# Designing a nanobody against a NIPSNAP protein

The target is a bacterial NIPSNAP domain-containing protein.

Target sequence: MITVVRTFDVQHGKLQEAIAWATKMAAYQKETGSPSQPSVVRNINGAIDQLYYVVNWESLAIWEEWIKKGRQDPQLQQLLAERDTVFVAETVNLYETVG

Starting nanobody, numbered sequentially: EVQLVESGGGQVETGGSLRLSCQASGSTSSIDSMAWFRQRPGKEREFVATILVEGDSATYGSSVKGRFTISRDNAKSTVYLQMNSLKPEDTAVYYCYALGPFGRSWGQGTQVTVSS

Co-folded model of the target and the binder:
């Protein structure tokens, strides 16, 4: 199992817009056949202007294929473009389940 | 790296039309989509329109749908924004944006001013 974690640094004062964006992205991902519901969580201690978007994938290959299909979907491309209006930075980390 | 240069901005009367151009250069074969954003005076930058590099598929922001049309000339690596039925609220700096696997790029912006 591969867990993909996207960490977003939210523009100050834009947390509600960032949550709205992440909710739209989660709905899109559910509609396009993701086997698991994305988890959207915010940091409540320390870096309080951070939002985390967490998805579990059965394999890296399945995740990469979903990414590839999204490159040809104008709805996903619009969603990705819109993130730059509410976030100042994004980091993507991939984790493998080991126990 | 991708460089984006916008042109075609200017002043126009309410109800008029303008066509913006954005020419991409550099690593343009890696672009998945191109888009237009705008920043109105005192407002945040907002989405206007997106078009896929492969095919004609496009989407629009609700405030411009039906009035603006995004299009591409693939041979010239150029994206256009045809803006019709312009209103004073369309006054903004319009930015070109490109997204691909290597990241994202912004143009410098072009000013559009709609006068009554």
């Amino acid at each position: 199992m591969i867990t993909v974690v996207r960490t977003f640094d939210v523009q100050h004062g834009k947390l509600q817009e960032a949550i709205a964006w992440a909710t739209k992205m989660a709905a899109y991902q559910k509609e396009t056949g993701s086997p698991s519901q994305p988890s959207v969580v915010r940091n409540i201690n320390g870096a309080i202007d951070q939002l985390y978007y967490v998805v579990n994938w059965e394999s890296l290959a399945i995740w990469e294929e979903w990414i590839k299909k999204g490159r040809q979907d104008p709805q996903l491309q619009q969603l990705l473009a819109e993130r730059d209006t509410v976030f100042v930075a994004e980091t993507v980390n991939l984790y493998e389940t080991v126990g | 790296e991708v460089q984006l240069v916008e042109s075609g901005g200017g002043q126009v009367e309410t109800g008029g039309s303008l066509r913006l151009s954005c020419q991409a250069s550099g690593s343009t074969s890696s672009i998945d989509s191109m888009a237009w954003f705008r920043q109105r005076p005192g407002k945040e930058r907002e989405f206007v329109a997106t078009i896929l590099v492969e095919g004609d598929s496009a989407t629009y922001g609700s405030s411009v749908k039906g009035r603006f049309t995004i299009s591409r000339d693939n041979a010239k690596s150029t994206v256009y924004l045809q803006m019709n039925s312009l209103k004073p609220e369309d006054t903004a700096v319009y930015y070109c944006y490109a997204l691909g696997p290597f990241g994202r790029s912004w143009g410098q912006g072009t000013q559009v001013t709609v006068s009554s």

All structures and outcomes here are computed predictions, with nothing measured in a laboratory.

## 1. L52Y+T59V

Problem: How does the starting binder respond to L52Y+T59V, both in its CDR2 loop?

Solution: The pair is predicted to destabilize the complex severely. Binder Leu52 originally lies against target Gln72, Asp73, Pro74 and Gln77, while binder Thr59 touches target Pro74 and hydrogen-bonds to Gln78. The candidate cannot be placed reliably. Tyrosine may be too bulky, and valine lacks threonine's hydroxyl, so either could be responsible.

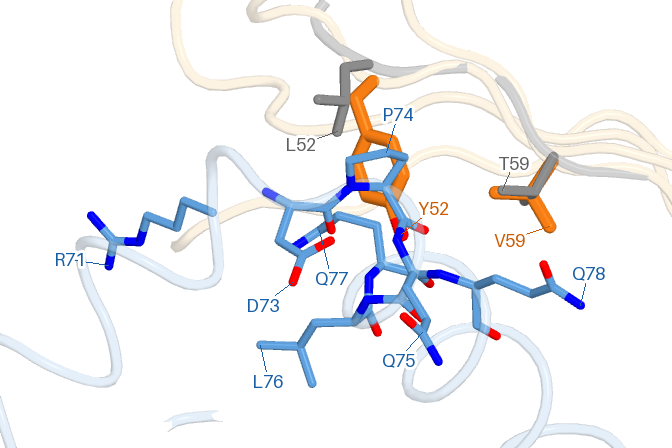
L52Y+T59V overlaid on the starting pose near target Pro74, Gln77 and Gln78, with old side chains gray, new ones orange and target residues blue. Dashes in these pictures mark polar contacts in a single prediction; the discussion ignores those that don't recur across predictions.

## 2. M34V+L52V

Problem: What does M34V+L52V, spanning CDR1 and CDR2, do to the starting binder?

Solution: Predicted binding is stronger, and this candidate becomes the current lead. Binder Val52 keeps contact with target Gln72 and Pro74, while binder position 34 has no consistent contact before or after. Binder Arg104 loses its salt bridge to target Glu90. The contacts do not explain the gain, and neither mutation can be credited alone.

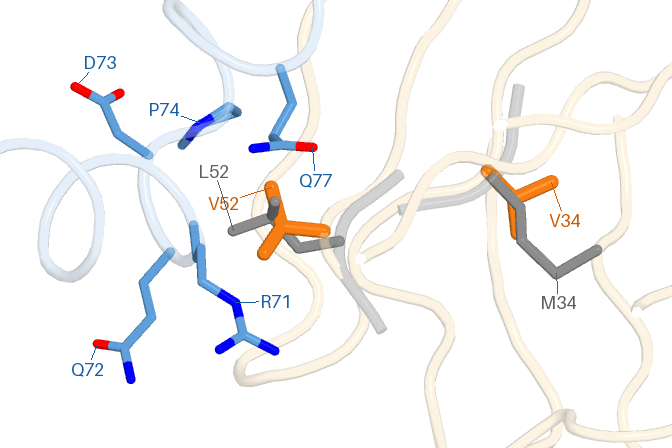
M34V+L52V, with target Gln72, Asp73, Pro74 and Gln77.

## 3. S57G

Problem: What follows when S57G removes a CDR2 side chain?

Solution: The mutation is predicted to stabilize the complex and joins the current lead. Binder Ser57 rests against target Pro74, whereas glycine only grazes it. Glycine may give the rigid proline ring more room or let the loop bend more comfortably.

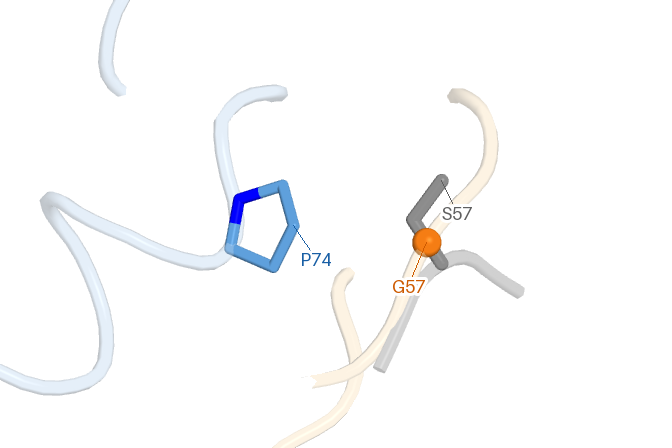
S57G beside target Pro74.

## 4. E54A

Problem: Does removing a CDR2 charge with E54A matter?

Solution: Predicted binding is essentially unchanged, so the current lead keeps Glu54. The glutamate only brushes target Gln72, and alanine sits against it more fully. Neither the charge nor the closer contact appears decisive.

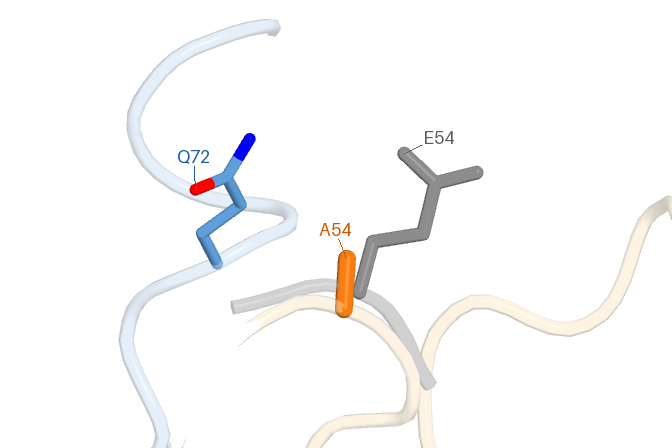
E54A beside target Gln72.

## 5. T50F+T59N

Problem: How does T50F+T59N, replacing two CDR2 threonines, fare?

Solution: It is predicted to be highly damaging. In the current lead, Thr50 touches target Gln77, and Thr59 meets target Pro74 and hydrogen-bonds to Gln78. No dependable pose emerges for the candidate. Phenylalanine could crowd the target helix, or asparagine could misplace the hydrogen bond.

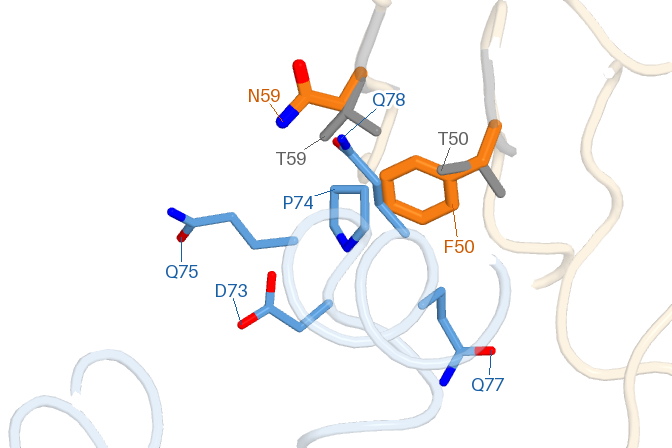
T50F+T59N superimposed on the earlier pose, with target Pro74, Gln77 and Gln78.

## 6. G57K+Y97W

Problem: What is the effect of G57K+Y97W, in CDR2 and CDR3?

Solution: Predicted binding is much weaker. Binder Lys57 now presses on target Pro74. Where binder Tyr97 contacts target Ala81, tryptophan also reaches Leu80 and hydrogen-bonds to Asp84, and binder Glu54 gains a hydrogen bond to target Gln72. These added contacts do not account for the loss, though either larger side chain might introduce strain.

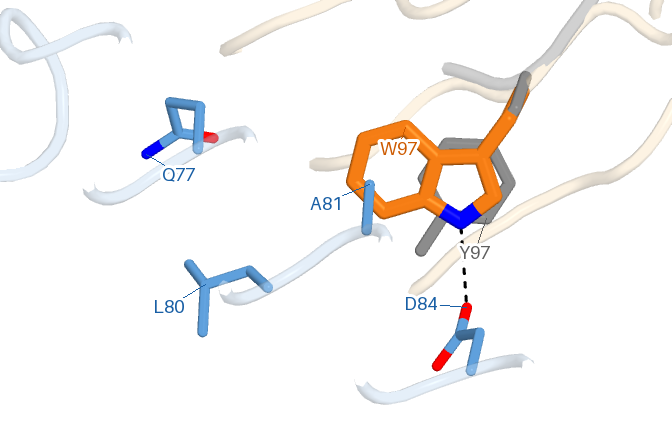
Y97W among target Leu80, Ala81 and Asp84.

## 7. V52A

Problem: What happens when V52A shortens this CDR2 side chain again?

Solution: The mutation is predicted to destabilize the complex greatly. Binder Val52 nestles against target Gln72, Pro74 and Gln77 in the current lead, and with alanine the binder's placement becomes uncertain. A lone methyl group probably cannot fill the space that valine or leucine occupies.

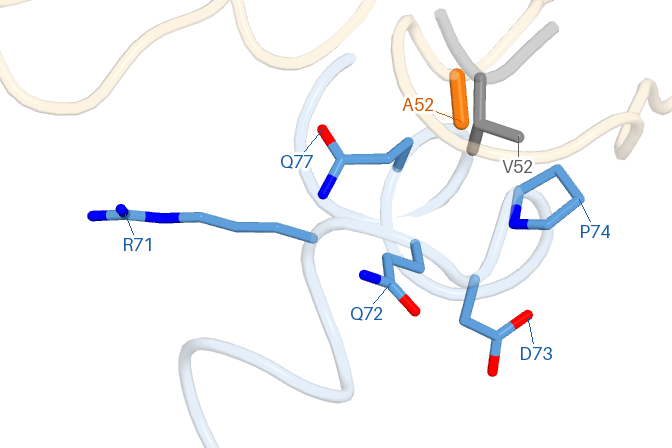
V52A with target Gln72, Pro74 and Gln77.

## 8. G57M

Problem: How does G57M in CDR2 compare with the current lead?

Solution: Predicted binding is far weaker. Methionine leans on target Pro74, which glycine hardly reaches. Binder Glu54 gains a hydrogen bond to target Gln72 and binder Pro101 meets target Arg71, but binder Trp106 leaves target Asp84. Together with the serine and lysine results, this suggests that position 57 does best without a side chain.

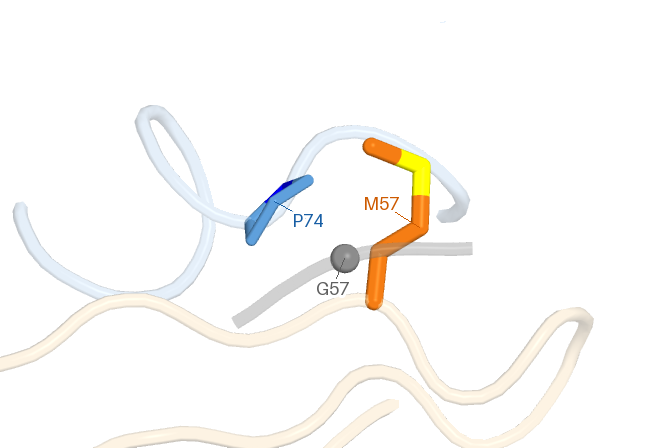
G57M next to target Pro74.

## 9. R104K

Problem: What does R104K, exchanging one positive CDR3 residue for another, do?

Solution: It is predicted to be tolerated without clear benefit, and the current lead stays as it is. Lysine preserves arginine's packing and salt bridge with target Asp84, suggesting that either cation serves. New contacts from binder Thr59 to target Gln75 and binder Pro101 to target Arg71 bring no evident gain.

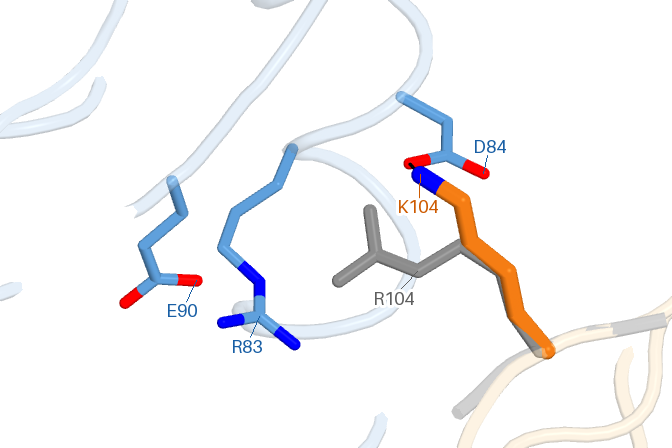
R104K with target Arg83, Asp84 and Glu90.

## 10. G57K+Y97R

Problem: What comes of adding positive charges to CDR2 and CDR3 with G57K+Y97R?

Solution: The pair is predicted to be severely damaging. The current lead's Gly57 skims target Pro74 and its Tyr97 covers target Ala81, but the candidate has no trustworthy pose to compare. Losing the glycine is a plausible cause, as is putting a charge against a nonpolar alanine.

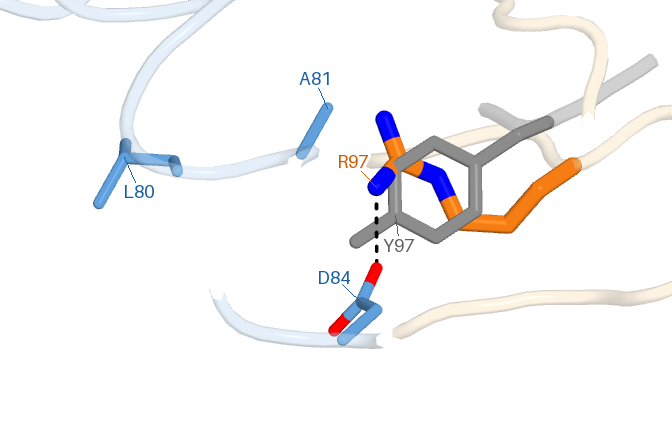
Y97R near target Leu80, Ala81 and Asp84.

## 11. A58S+T59S

Problem: How do the neighboring CDR2 mutations A58S+T59S affect the complex?

Solution: Predicted binding stays about the same, and neither is carried forward. Binder position 58 remains at the fringe of target Pro74. Binder Ser59 retains the contact with that proline and the hydrogen bond to target Gln78, which it now also lies against, although binder Val52 slips from target Gln77. The hydroxyl at position 59 may matter more than threonine's methyl group.

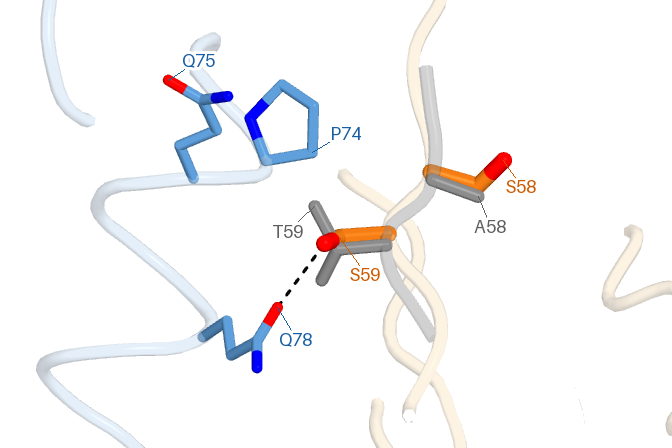
A58S+T59S with target Pro74, Gln75 and Gln78.

## 12. S33G

Problem: What results from removing a CDR1 side chain with S33G?

Solution: This is predicted to destabilize the complex sharply. Binder Ser33 both touches and hydrogen-bonds to target Gln77, while glycine scarcely reaches it. Losing the bond to the glutamine's amide is a likely cause, and extra loop flexibility may contribute.

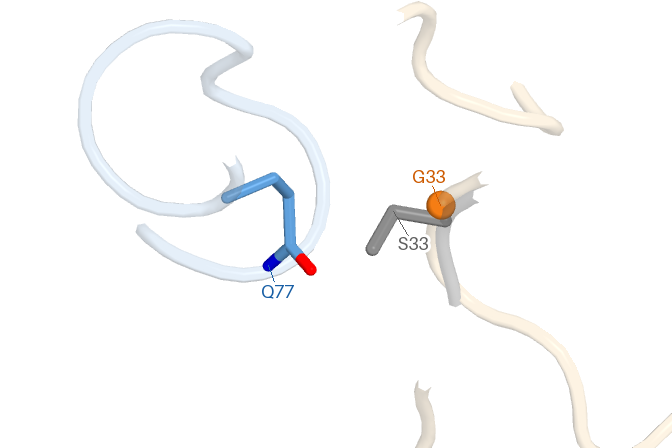
S33G beside target Gln77.

## 13. L99I+R104Y

Problem: How does the binder respond to L99I+R104Y in CDR3?

Solution: Predicted binding is much weaker, and the binder adopts a different pose. Its residue 99 moves from target Leu80 to Val92 and Leu94. Its residue 104 trades the salt bridge with target Asp84 for contacts with Trp63, Glu64, Ile67 and Lys68, plus a backbone hydrogen bond to Arg71. Losing the charge pair may unseat the original pose, although the two mutations cannot be separated.

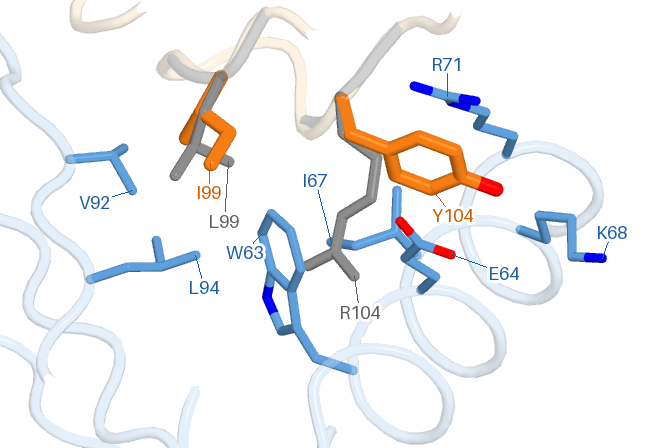
L99I+R104Y with the old binder overlaid on the new pose, near target Trp63, Ile67, Val92 and Leu94.

## 14. D56E+R104F

Problem: What is expected of D56E+R104F, in CDR2 and CDR3?

Solution: The combination is predicted to be very damaging, and no reliable arrangement is found. Binder Asp56 only grazes target Gln72 and Pro74, and glutamate keeps its charge. Phenylalanine cannot form a salt bridge with target Asp84, making R104F the likelier, though unproven, cause.

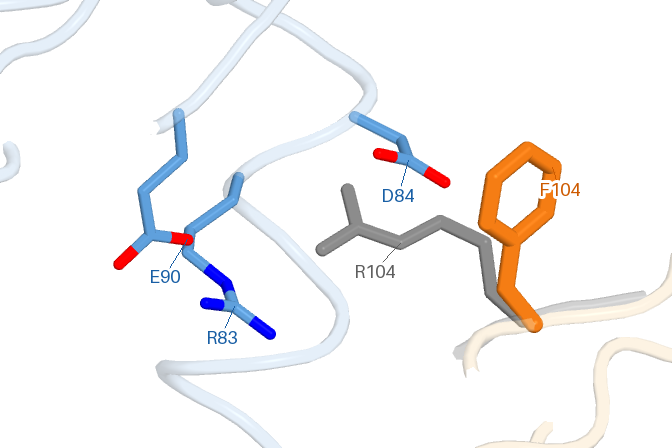
R104F placed on the earlier pose, with target Arg83, Asp84 and Glu90.

## 15. A35Y+Y97F

Problem: How does A35Y+Y97F, in CDR1 and CDR3, perform?

Solution: It is predicted to destabilize the complex heavily, leaving the pose unresolved. In the current lead, Ala35 just reaches target Ala81 and Tyr97 rests on it. A new ring at position 35 may overcrowd this spot, while phenylalanine at 97 removes a potential hydrogen-bond donor.

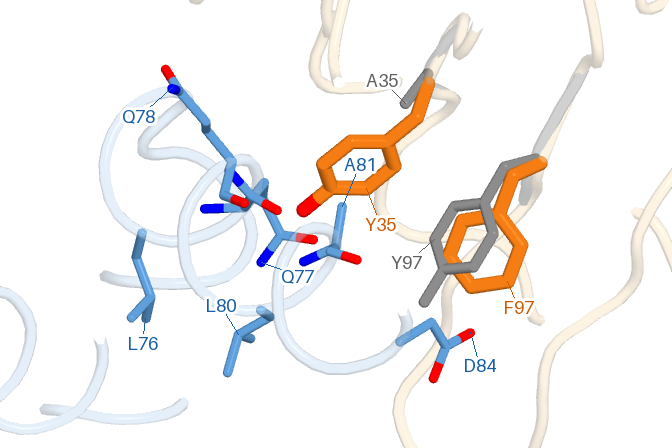
A35Y+Y97F mapped onto the earlier pose, with target Leu80, Ala81 and Asp84.

## 16. G103V+R104K

Problem: What does G103V+R104K do in CDR3?

Solution: The pair is predicted to be advantageous, and both mutations enter the current lead. Binder Lys104 keeps the salt bridge to target Asp84 and remains near the like-charged Arg83, while binder Trp106 loses contact with that aspartate. Since R104K alone makes little difference, the gain seems to require Val103. Neither glycine nor valine there contacts the target consistently, so valine may act by restraining the loop.

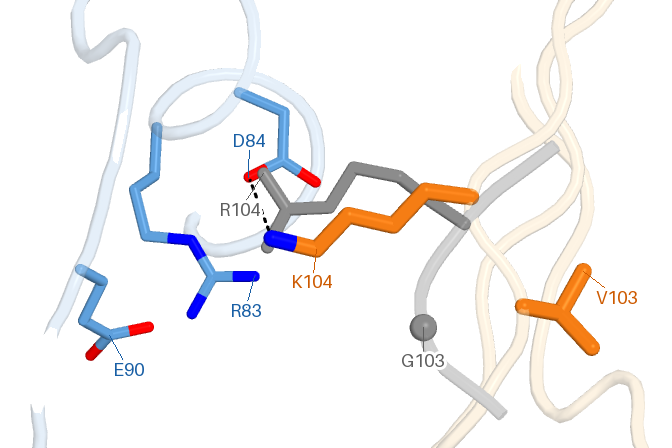
G103V+R104K with target Arg83, Asp84 and Glu90.

## 17. D56Q+K104D

Problem: What happens when D56Q+K104D alters charges in CDR2 and CDR3?

Solution: Predicted binding becomes far weaker. Binder position 56 stays marginal to target Gln72 and Pro74, but binder Asp104 now faces target Asp84 with a like charge instead of a salt bridge. Binder Tyr97 also loses its hold on that aspartate, and binder Phe47 parts from target Glu82. Repulsion is the likeliest explanation, though K104D is not tested alone.

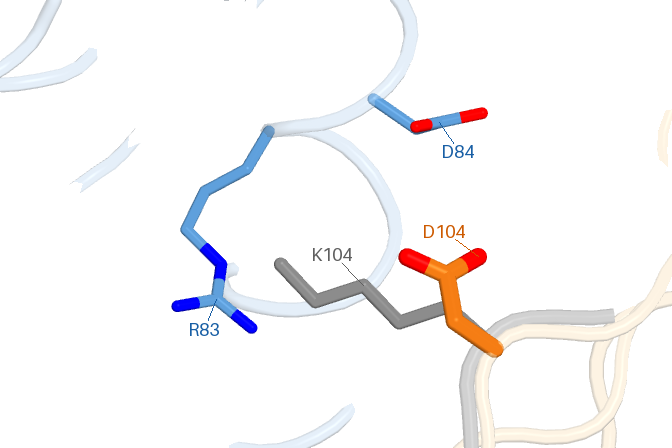
K104D near target Arg83 and Asp84.

## 18. S33G+L99F

Problem: How does S33G+L99F, shrinking a CDR1 residue and enlarging a CDR3 residue, fare?

Solution: It is predicted to be strongly damaging. The hydrogen bond from binder Ser33 to target Gln77 disappears, and binder residue 99 shifts from target Leu80 to Gln77 and Ala81. Binder Val52 and Glu54 lose contact with target Gln77 and Gln72, respectively. S33G is already very costly alone, so phenylalanine's own effect is unclear.

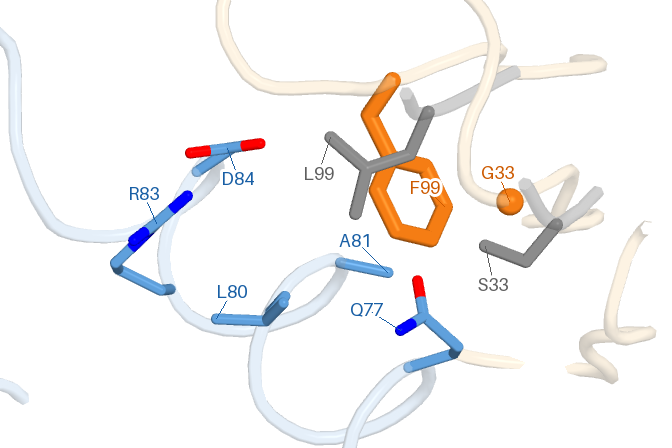
S33G+L99F with target Gln77, Leu80 and Ala81.

## 19. Y97R

Problem: What does Y97R in CDR3 do by itself?

Solution: Predicted binding is weaker, so the mutation is dropped. In the current lead, Tyr97 lies across target Ala81 and Asp84 and hydrogen-bonds to the latter. Arginine forms a salt bridge with the aspartate but abandons the alanine, which binder Leu99 now touches. Binder Phe37 and Lys104 also lose packing against target Thr85 and Asp84, respectively. The extra charge pair apparently cannot replace the ring's fit.

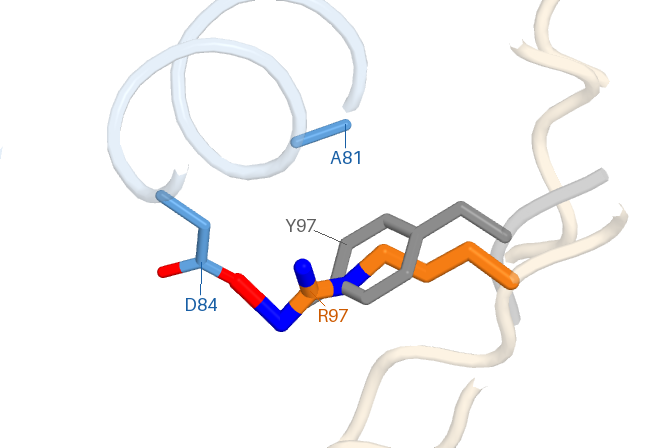
Y97R with target Ala81 and Asp84.

## What this target wants

The best design is candidate 16, which carries M34V+L52V+S57G+G103V+R104K. Its interface is modelled with confidence, and its predicted binding is much stronger than that of the starting nanobody.

Final sequence: EVQLVESGGGQVETGGSLRLSCQASGSTSSIDSVAWFRQRPGKEREFVATIVVEGDGATYGSSVKGRFTISRDNAKSTVYLQMNSLKPEDTAVYYCYALGPFVKSWGQGTQVTVSS

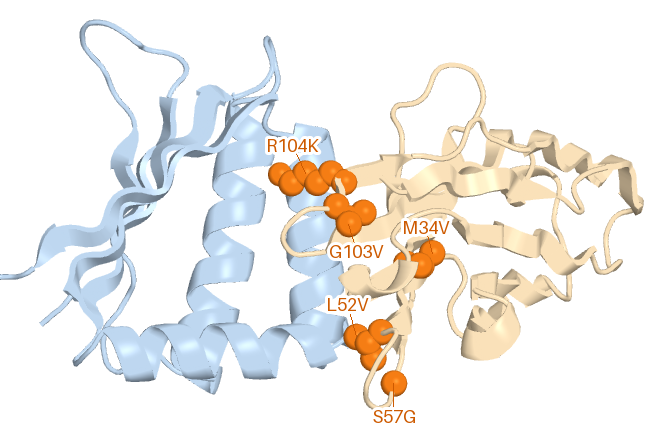
The whole final complex, with the target pale blue, the binder pale orange and side chains that differ from the start as orange spheres.

The predictions favor a binder that follows the largely helical target surface from Arg71 to Thr85. Its polar anchors appear to be Ser33 for target Gln77, a small hydroxyl-bearing residue at 59 for target Gln78, and lysine or arginine at 104 for target Asp84. Close packing comes from binder Val52 at target Pro74, binder Leu99 at target Leu80, and binder Tyr97 across target Ala81 and Asp84. Glycine at 57, and valine at 103 alongside Lys104, are also favored, perhaps for loop shape.

Binder Asp32 and Glu44 form salt bridges with target Arg71 and Lys14, respectively, and the framework's Phe37 and Phe47 cover the target helix, but none of these is tested by mutation.

The predictions argue against a long side chain at binder position 57, alanine at 52, glycine at 33 and arginine at 97. With less certainty, because the evidence comes from paired mutations, they also disfavor aromatic rings at 35, 50 or 52, losing the hydroxyl at 59, and removing or reversing the positive charge at 104.